Mutations in a minibinder against TolB

The target was protein TolB from Cyanophyceae, possibly a single domain of it: MVYSPDGRYLASGSGDKTIKIWEVATGKQLRTLTGHSNWVRSVVYSPDGRYLASGSGDKTIKIWEVATGKQLRTLTGHSNWVRSVAYSPDGRYLASGSGDKTIKIWEVATGKQLHTLTGHSNWVTSVAYSPDGRYLASGSDDNTSKIWRVGR

The starting design was a 63-residue minibinder: QSEAERLLHRIYEGLEDILEEADRERPGSPLEATVFPSGNTAEVIIYDPRTGERRTYTVRLPQ

A model of the two together, with the target as the first chain:
Amino acid sequence: MVYSPDGRYLASGSGDKTIKIWEVATGKQLRTLTGHSNWVRSVVYSPDGRYLASGSGDKTIKIWEVATGKQLRTLTGHSNWVRSVAYSPDGRYLASGSGDKTIKIWEVATGKQLHTLTGHSNWVTSVAYSPDGRYLASGSDDNTSKIWRVGR
Amino acid sequence: QSEAERLLHRIYEGLEDILEEADRERPGSPLEATVFPSGNTAEVIIYDPRTGERRTYTVRLPQ
Repeated sequence: MVYSPDGRYLASGSGDKTIKIWEVATGKQLRTLTGHSNWVRSVVYSPDGRYLASGSGDKTIKIWEVATGKQLRTLTGHSNWVRSVAYSPDGRYLASGSGDKTIKIWEVATGKQLHTLTGHSNWVTSVAYSPDGRYLASGSDDNTSKIWRVGR
Repeated sequence: QSEAERLLHRIYEGLEDILEEADRERPGSPLEATVFPSGNTAEVIIYDPRTGERRTYTVRLPQ
């Protein structure tokens, strides 16, 4: 589960292949986001709270508009489960870590894959941007963490 | 917050000074740091793929 930046909403990914959005103040489920064909392993809000990104065992990342529940993009390129997704602090980029042992960097506005970061020797299970967006940290089942220069 | 996010925040905070020094020495360089945590410390190997140079540090990680 992950809170929206303003704390008003929760999003959860599930083994039932959906994402649920809940209103915190009322406890009500507002939306169910359907479209993934396998487990949703990671969800993250954009910094402005307008979008969600989701990573799935279907090897894709999806970007959703929170207010409408509309699926806006499907990012394809990974050859195994997408285990972790993260937005850059300015909301312009996504990073994804996968069981294909790679990290991919995507431009949010276009859906284009910009870079593939190789070096891990097992599943990449976690990614996160530094607060200034210059670095990406990754964790892996290869028992290492790596830091990558990714920003300006 | 996921376990992965908490782990990555811990790692970043322990490495910030080293990463900033490496960035100043070689601005715009593609840096790769491999971190081997052990308790509240970590061994960090900074690798520059353009030159093949490696530098090793031991750092304390925040609790």

None of these binders was made or assayed, so every structure and binding effect described is a prediction.

The first design changed binder Arg26, in a loop, to Ile and Tyr47, in the second strand, to Glu. The pair was predicted to be neutral. The model could not place the binder reliably on the target with or without these mutations, and the starting sequence remained the baseline.

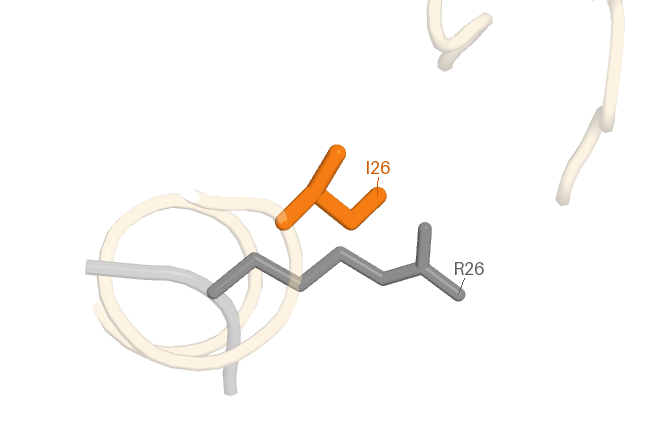
Arg26 to Ile, with the old side chain in gray and the new one in orange; target residues, blue in other close-ups, are too distant to appear. The close-ups each come from a single predicted structure, whose polar contacts are dashed; some don't hold up in repeat predictions, and the text doesn't count them.

Binder Leu8 to Asp, in the helix, was combined with Val35 to Asn, in the first strand. This design was less likely to bind, by the model. Both mutations exchanged a hydrophobic side chain for a polar one, but without a dependable complex the loss could not be traced to any contact.

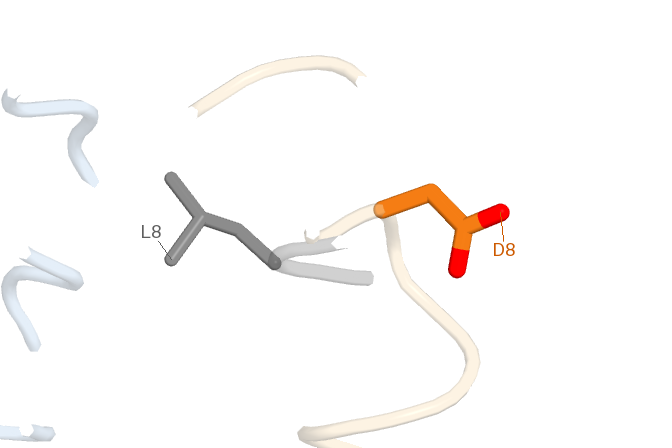
Leu8 to Asp, with no target residue near enough to show.

Changing binder Ser29, in a loop, to Met and Glu32, in the first strand, to Gln left predicted binding about the same. With a more hydrophobic loop and one less negative charge, the binder still had no well-defined position on the target.

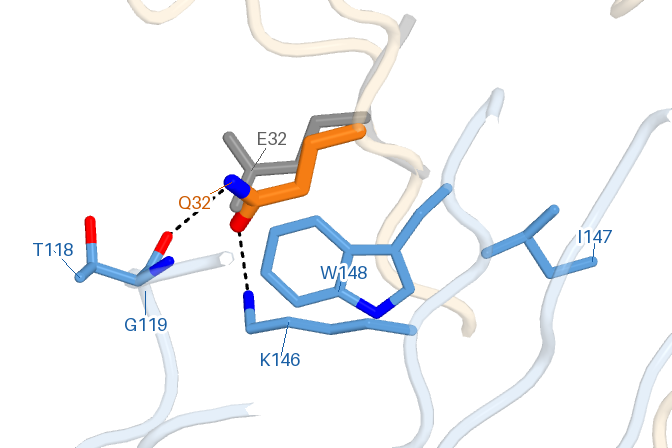
Glu32 to Gln, shown with target residues including Lys146, Ile147 and Trp148.

Leu15 to Arg, in the binder's helix, was computed to be unfavorable. A long, charged side chain can disrupt the packing that leucine provides, although the docking was too uncertain to show whether that happened here.

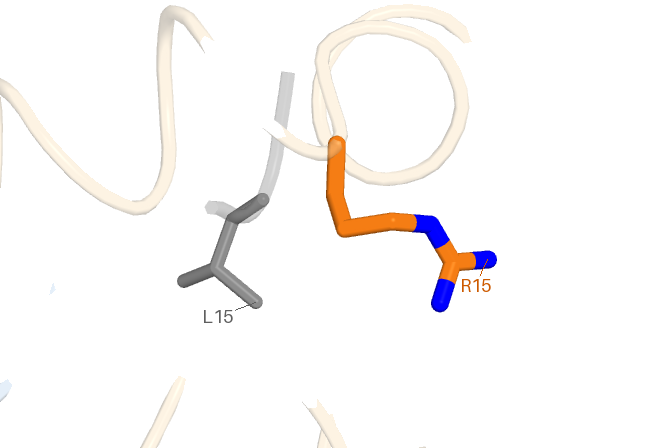
Leu15 to Arg, with no target residue in range.

The next design paired binder Asp23 to Gln, in the helix, with Leu31 to Met, in a loop, and was predicted to impair binding. It removed a negative charge and made a hydrophobic side chain more flexible. No trustworthy contacts were available to explain the result.

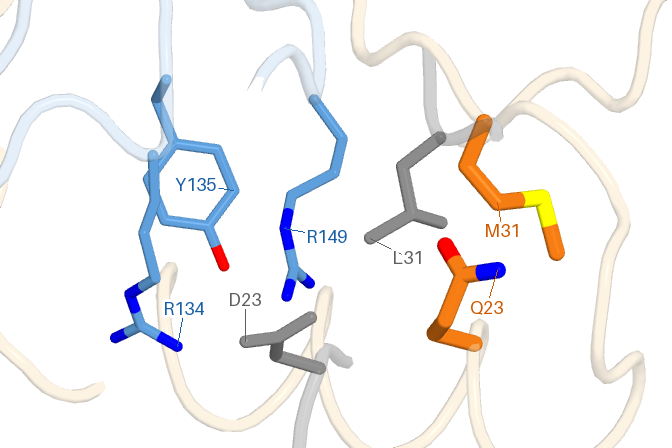
Leu31 to Met and Asp23 to Gln, with target Arg134, Tyr135 and Arg149.

Ile11 to Met, in the binder's helix, made no appreciable difference to modelled binding. The position stayed hydrophobic, the binder's placement stayed unresolved, and the mutation was not kept.

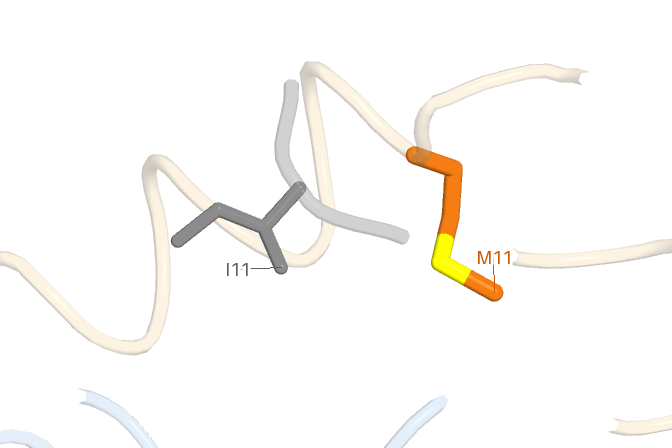
Ile11 to Met, with no target residue close by.

Binder Leu8 to Phe was then tried together with Val35 to Asn. The combination was predicted to be deleterious, again without a reliable complex. Both designs that altered Leu8 also carried Asn35, so the cost could have come from the helix, the strand or both.

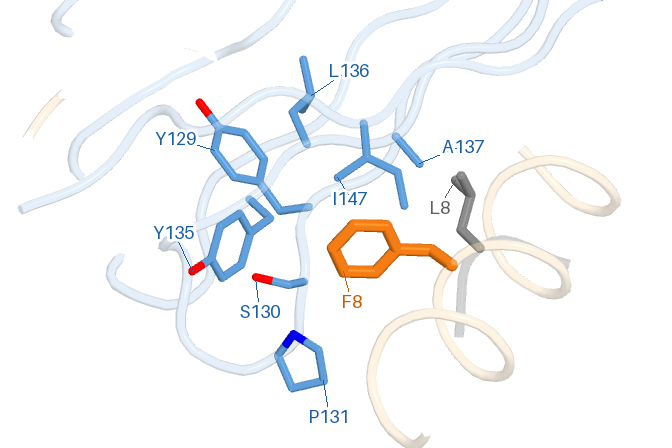
Leu8 to Phe, with target residues including Tyr129, Tyr135, Ala137 and Ile147.

With Tyr12 to Leu, in the binder's helix, the modelled interaction got much stronger. The binder now took up a well-defined position, with Leu12 resting against target Ser130 and Ala137. Those small side chains plausibly let a helix lie close to the target's strands, leaving room for leucine but not for tyrosine's longer ring and hydroxyl. This design became the baseline.

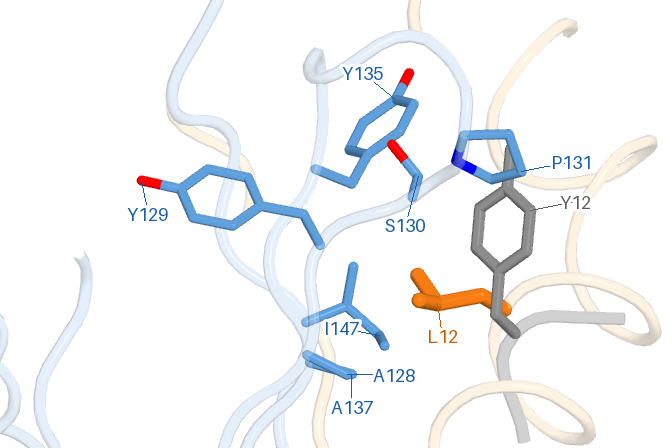
Tyr12 to Leu, with target residues including Ala128, Ser130, Tyr135 and Ala137.

On that background, binder His9 to Gln, in the helix, and Gly28 to Asp, in a loop, were together computed to be neutral. His9 had packed against target Ala128, whereas Gln9 hydrogen-bonded to the backbone of target Tyr129, perhaps an even trade. Gly28 had only grazed target Arg149 and Arg152, and Asp28 merely brushed Arg149, forming no salt bridge despite its complementary charge. Neither mutation was carried forward.

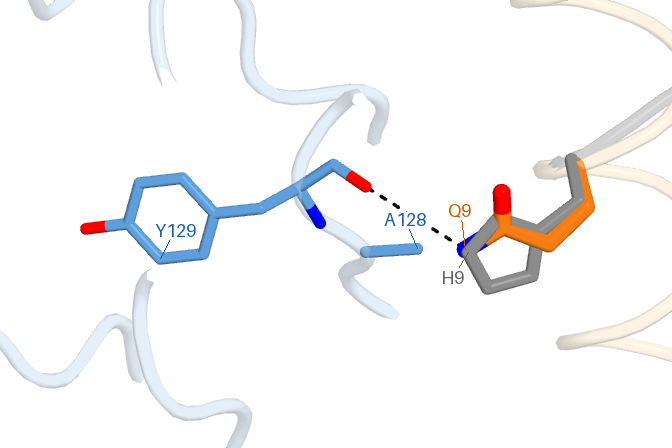
His9 to Gln, beside target Ala128 and Tyr129.

Ile11 to Asp, in the binder's helix, was predicted to impair binding severely. Ile11 had made only glancing contact with target Ser145 and Ile147, yet with Asp11 the model no longer settled on a complex. Burying a carboxylate is costly and aspartate is a poor helix former, so the damage may have been to the binder's own structure. The earlier tolerance of methionine fitted this reading, though it came from a binder with no defined placement.

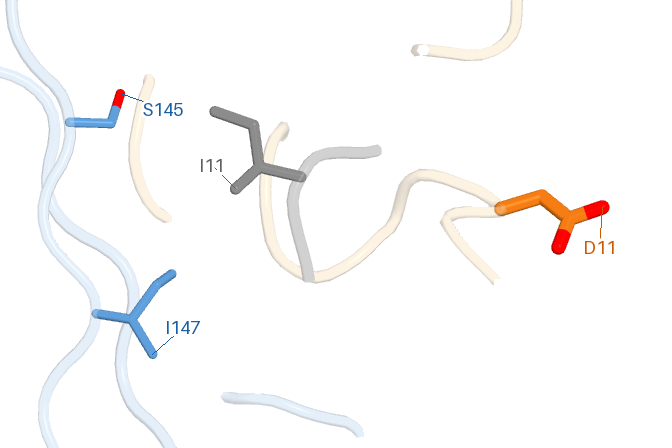
Ile11 to Asp, near target Ser145 and Ile147.

Binder Leu19 to Phe, in the helix, and Pro37 to Phe, in the first strand, gave a design far less likely to bind, by the model. Leu19 had packed against target Tyr135 and Ile147, with a hydrogen bond from its backbone to Tyr135, while Pro37 had lightly touched target Ser145. The variant could not be docked with confidence. The added rings may have crowded a close fit, but their separate effects were unknown.

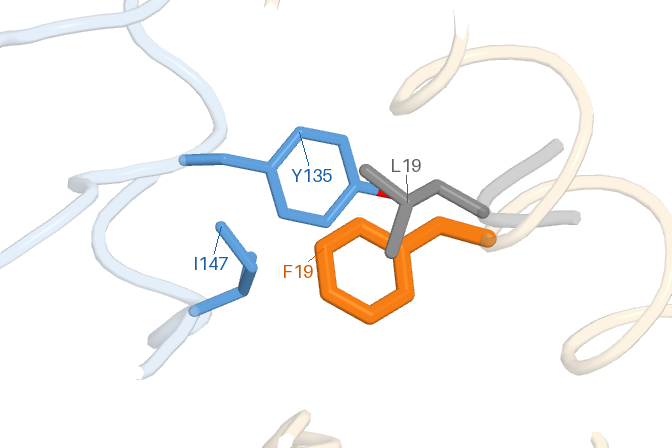
Leu19 to Phe, with target Tyr135 and Ile147.

Binder Glu5 to Ile, in the helix, and Glu32 to Met, in the first strand, were jointly predicted to be beneficial. Glu5 had skimmed target Ser84, Val85 and Val127, whereas Ile5 packed against target Ser126. Glu32 had made no lasting contact, but Met32 lay against target Tyr135 and Arg149 and formed a main-chain hydrogen bond with the backbone of target Ile147. Methionine's flexible, nonpolar side chain probably suited the aromatic ring and the hydrocarbon stem of the arginine.

Other binder residues gained contacts too: Asp23 packed against target Tyr135, Leu31 against target Lys146, and Pro30 made a backbone-to-backbone hydrogen bond with target Arg149. This suggested that the strand and its preceding loop had seated more fully, although neither mutation could be credited alone. Both joined Leu12 in the baseline.

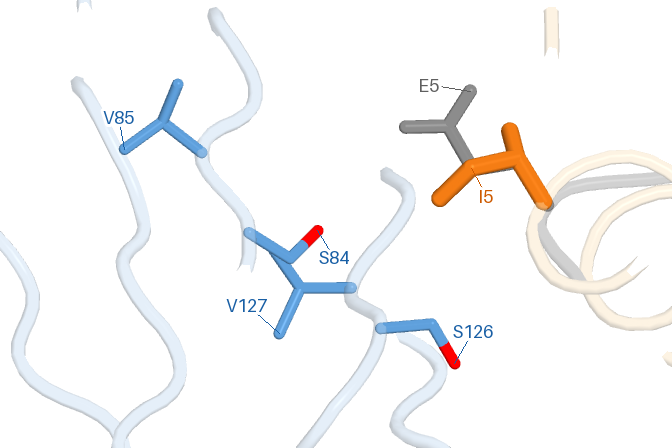
Glu5 to Ile, with target Ser84, Val85, Ser126 and Val127.

When binder Ile18 to Val, in the helix, was combined with Phe36 to Arg, in the first strand, the modelled interaction got weaker. Position 18 had no persistent target contact in either form. Phe36 had packed against target Thr144, while Arg36 only brushed Asp142, Asn143 and Thr144, without a salt bridge to the aspartate. Lost aromatic packing was a likely cause, though the smaller valine might also have loosened the binder's fold.

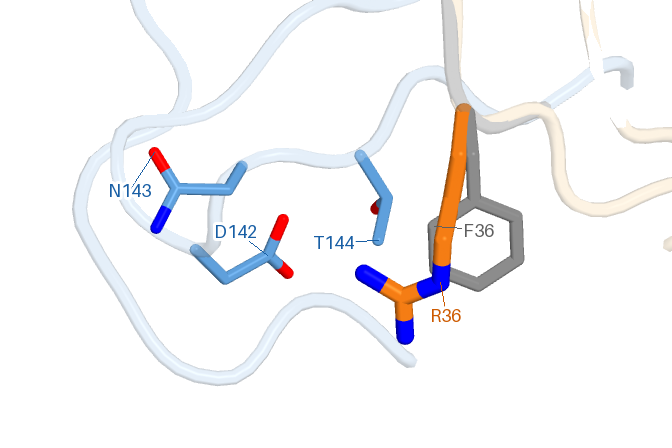
Phe36 to Arg, with target Asp142, Asn143 and Thr144.

Gln1 to Trp, at the binder's N terminus, and Ile5 to Phe, in its helix, were computed to be unfavorable as a pair. Neither residue at position 1 engaged the target steadily. Phe5 rested on target Ala128 where Ile5 had rested on Ser126, and the backbone of binder Leu19 regained a hydrogen bond to target Tyr135. The ring may have fitted less well than isoleucine, but the contacts did not clearly account for the decline.

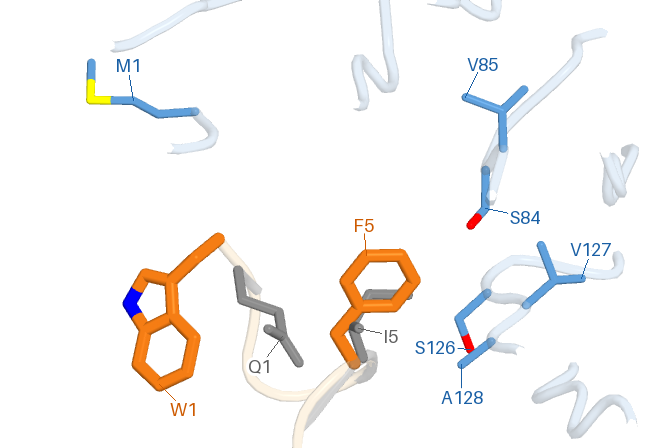
Ile5 to Phe and Gln1 to Trp, with target residues including Ser126, Val127 and Ala128.

Leu31 to Ile, in the loop before the binder's first strand, was predicted to be neutral. Leucine had packed against target Lys146 and Trp148, and isoleucine made only light contact with Ile147 and Trp148. The exact fit of this side chain therefore seemed to matter little. The baseline kept Leu31.

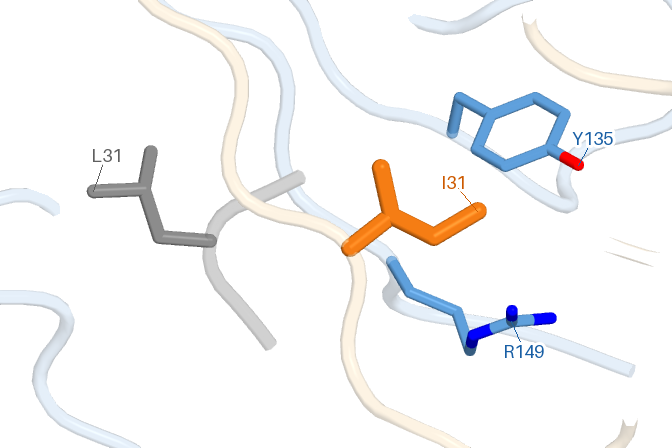
Leu31 to Ile, shown with target Tyr135 and Arg149.

Pro49 to Leu, in a binder loop, made binding less likely, by the model. Neither residue had a stable contact with the target, so the interface offered no explanation. Proline restricts the backbone and may have helped this loop hold its shape.

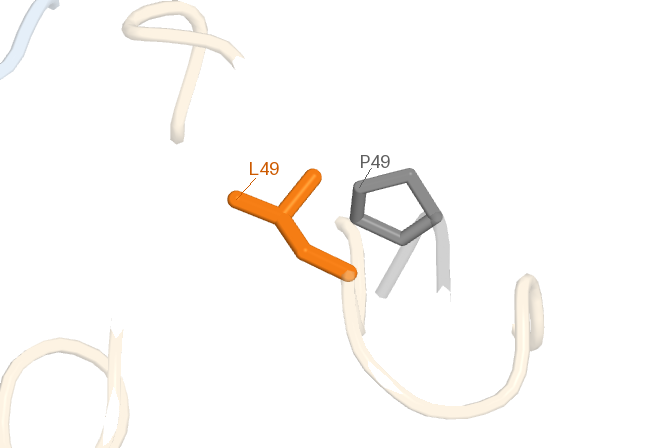
Pro49 to Leu, with no target residue near enough to draw.

Binder His9 to Trp, in the helix, together with Ala33 to Arg, in the first strand, was predicted to be strongly deleterious. His9 had lain against target Ala128, and Ala33 had both packed against target Ile147 and hydrogen-bonded to it backbone to backbone. The variant had no reliable placement. Either large side chain could have pushed the partners apart, and the arginine would also have brought charge to a hydrophobic contact.

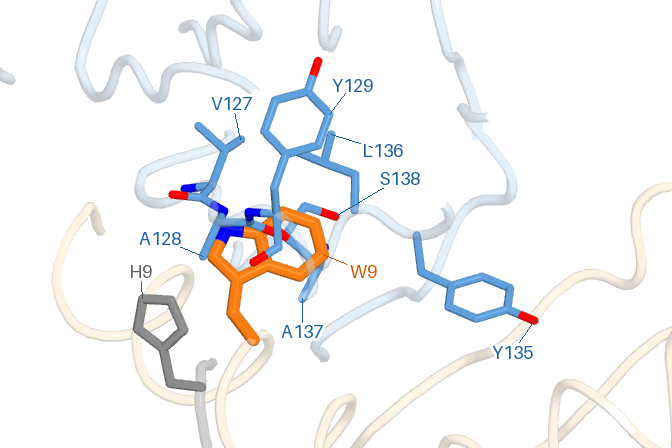
His9 to Trp, with target residues including Val127, Ala128, Tyr129 and Ala137.

The best design overall carried Glu5 to Ile, Tyr12 to Leu and Glu32 to Met. Its interface was modelled with confidence, and it was predicted to be far more likely to bind than the starting design.

Its sequence was: QSEAIRLLHRILEGLEDILEEADRERPGSPLMATVFPSGNTAEVIIYDPRTGERRTYTVRLPQ

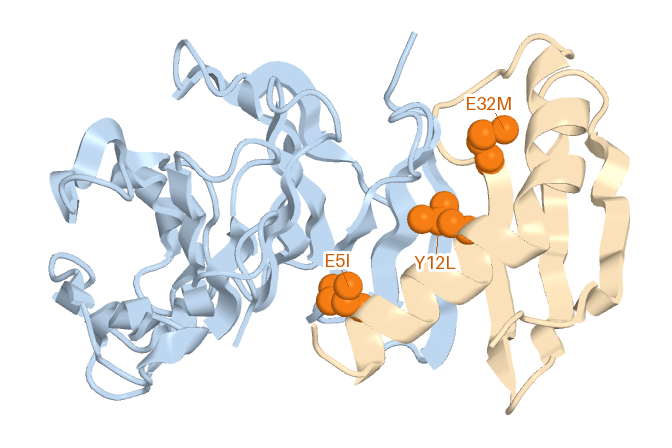
The whole final complex, with the target in pale blue, the binder in pale orange and the side chains that differ from the start as orange spheres.

The predictions favored a binder that laid a helix across the target's strands and paired a strand of its own alongside them. On the helix, they favored medium-sized aliphatic side chains: Ile5 on target Ser126, Leu8 on Ser126, Val127, Ala128, Ala137 and Ser138, Leu12 on Ser130 and Ala137, and Leu19 on Tyr135 and Ile147. Only for Leu12 was a predicted benefit isolated. Binder position 9, beside target Ala128, accepted histidine or glutamine. Farther along the helix, acidic residues met a basic patch, with binder Glu20 forming a salt bridge to target Arg134, and Asp23 bridging to Arg134 and Arg149 while hydrogen-bonding to Tyr135.

The strand pairing rested on backbone hydrogen bonds from binder Pro30 to target Arg149, Met32 and Ala33 to Ile147, and Val35 to Ser145. Around these, the favored design had leucine at binder position 31, where isoleucine also served, a flexible nonpolar side chain at 32 and a small one at 33. Binder Thr34 hydrogen-bonded to target Lys146, and the ring of Phe36 covered target Thr144.

The predictions argued against tyrosine at binder position 12, aspartate at 11, arginine at 15 and leucine in place of Pro49. With less certainty, because the mutations came in pairs, they also disfavored larger aromatic rings at 5, 9, 19 and 37, asparagine at 35, and arginine at 33 or 36.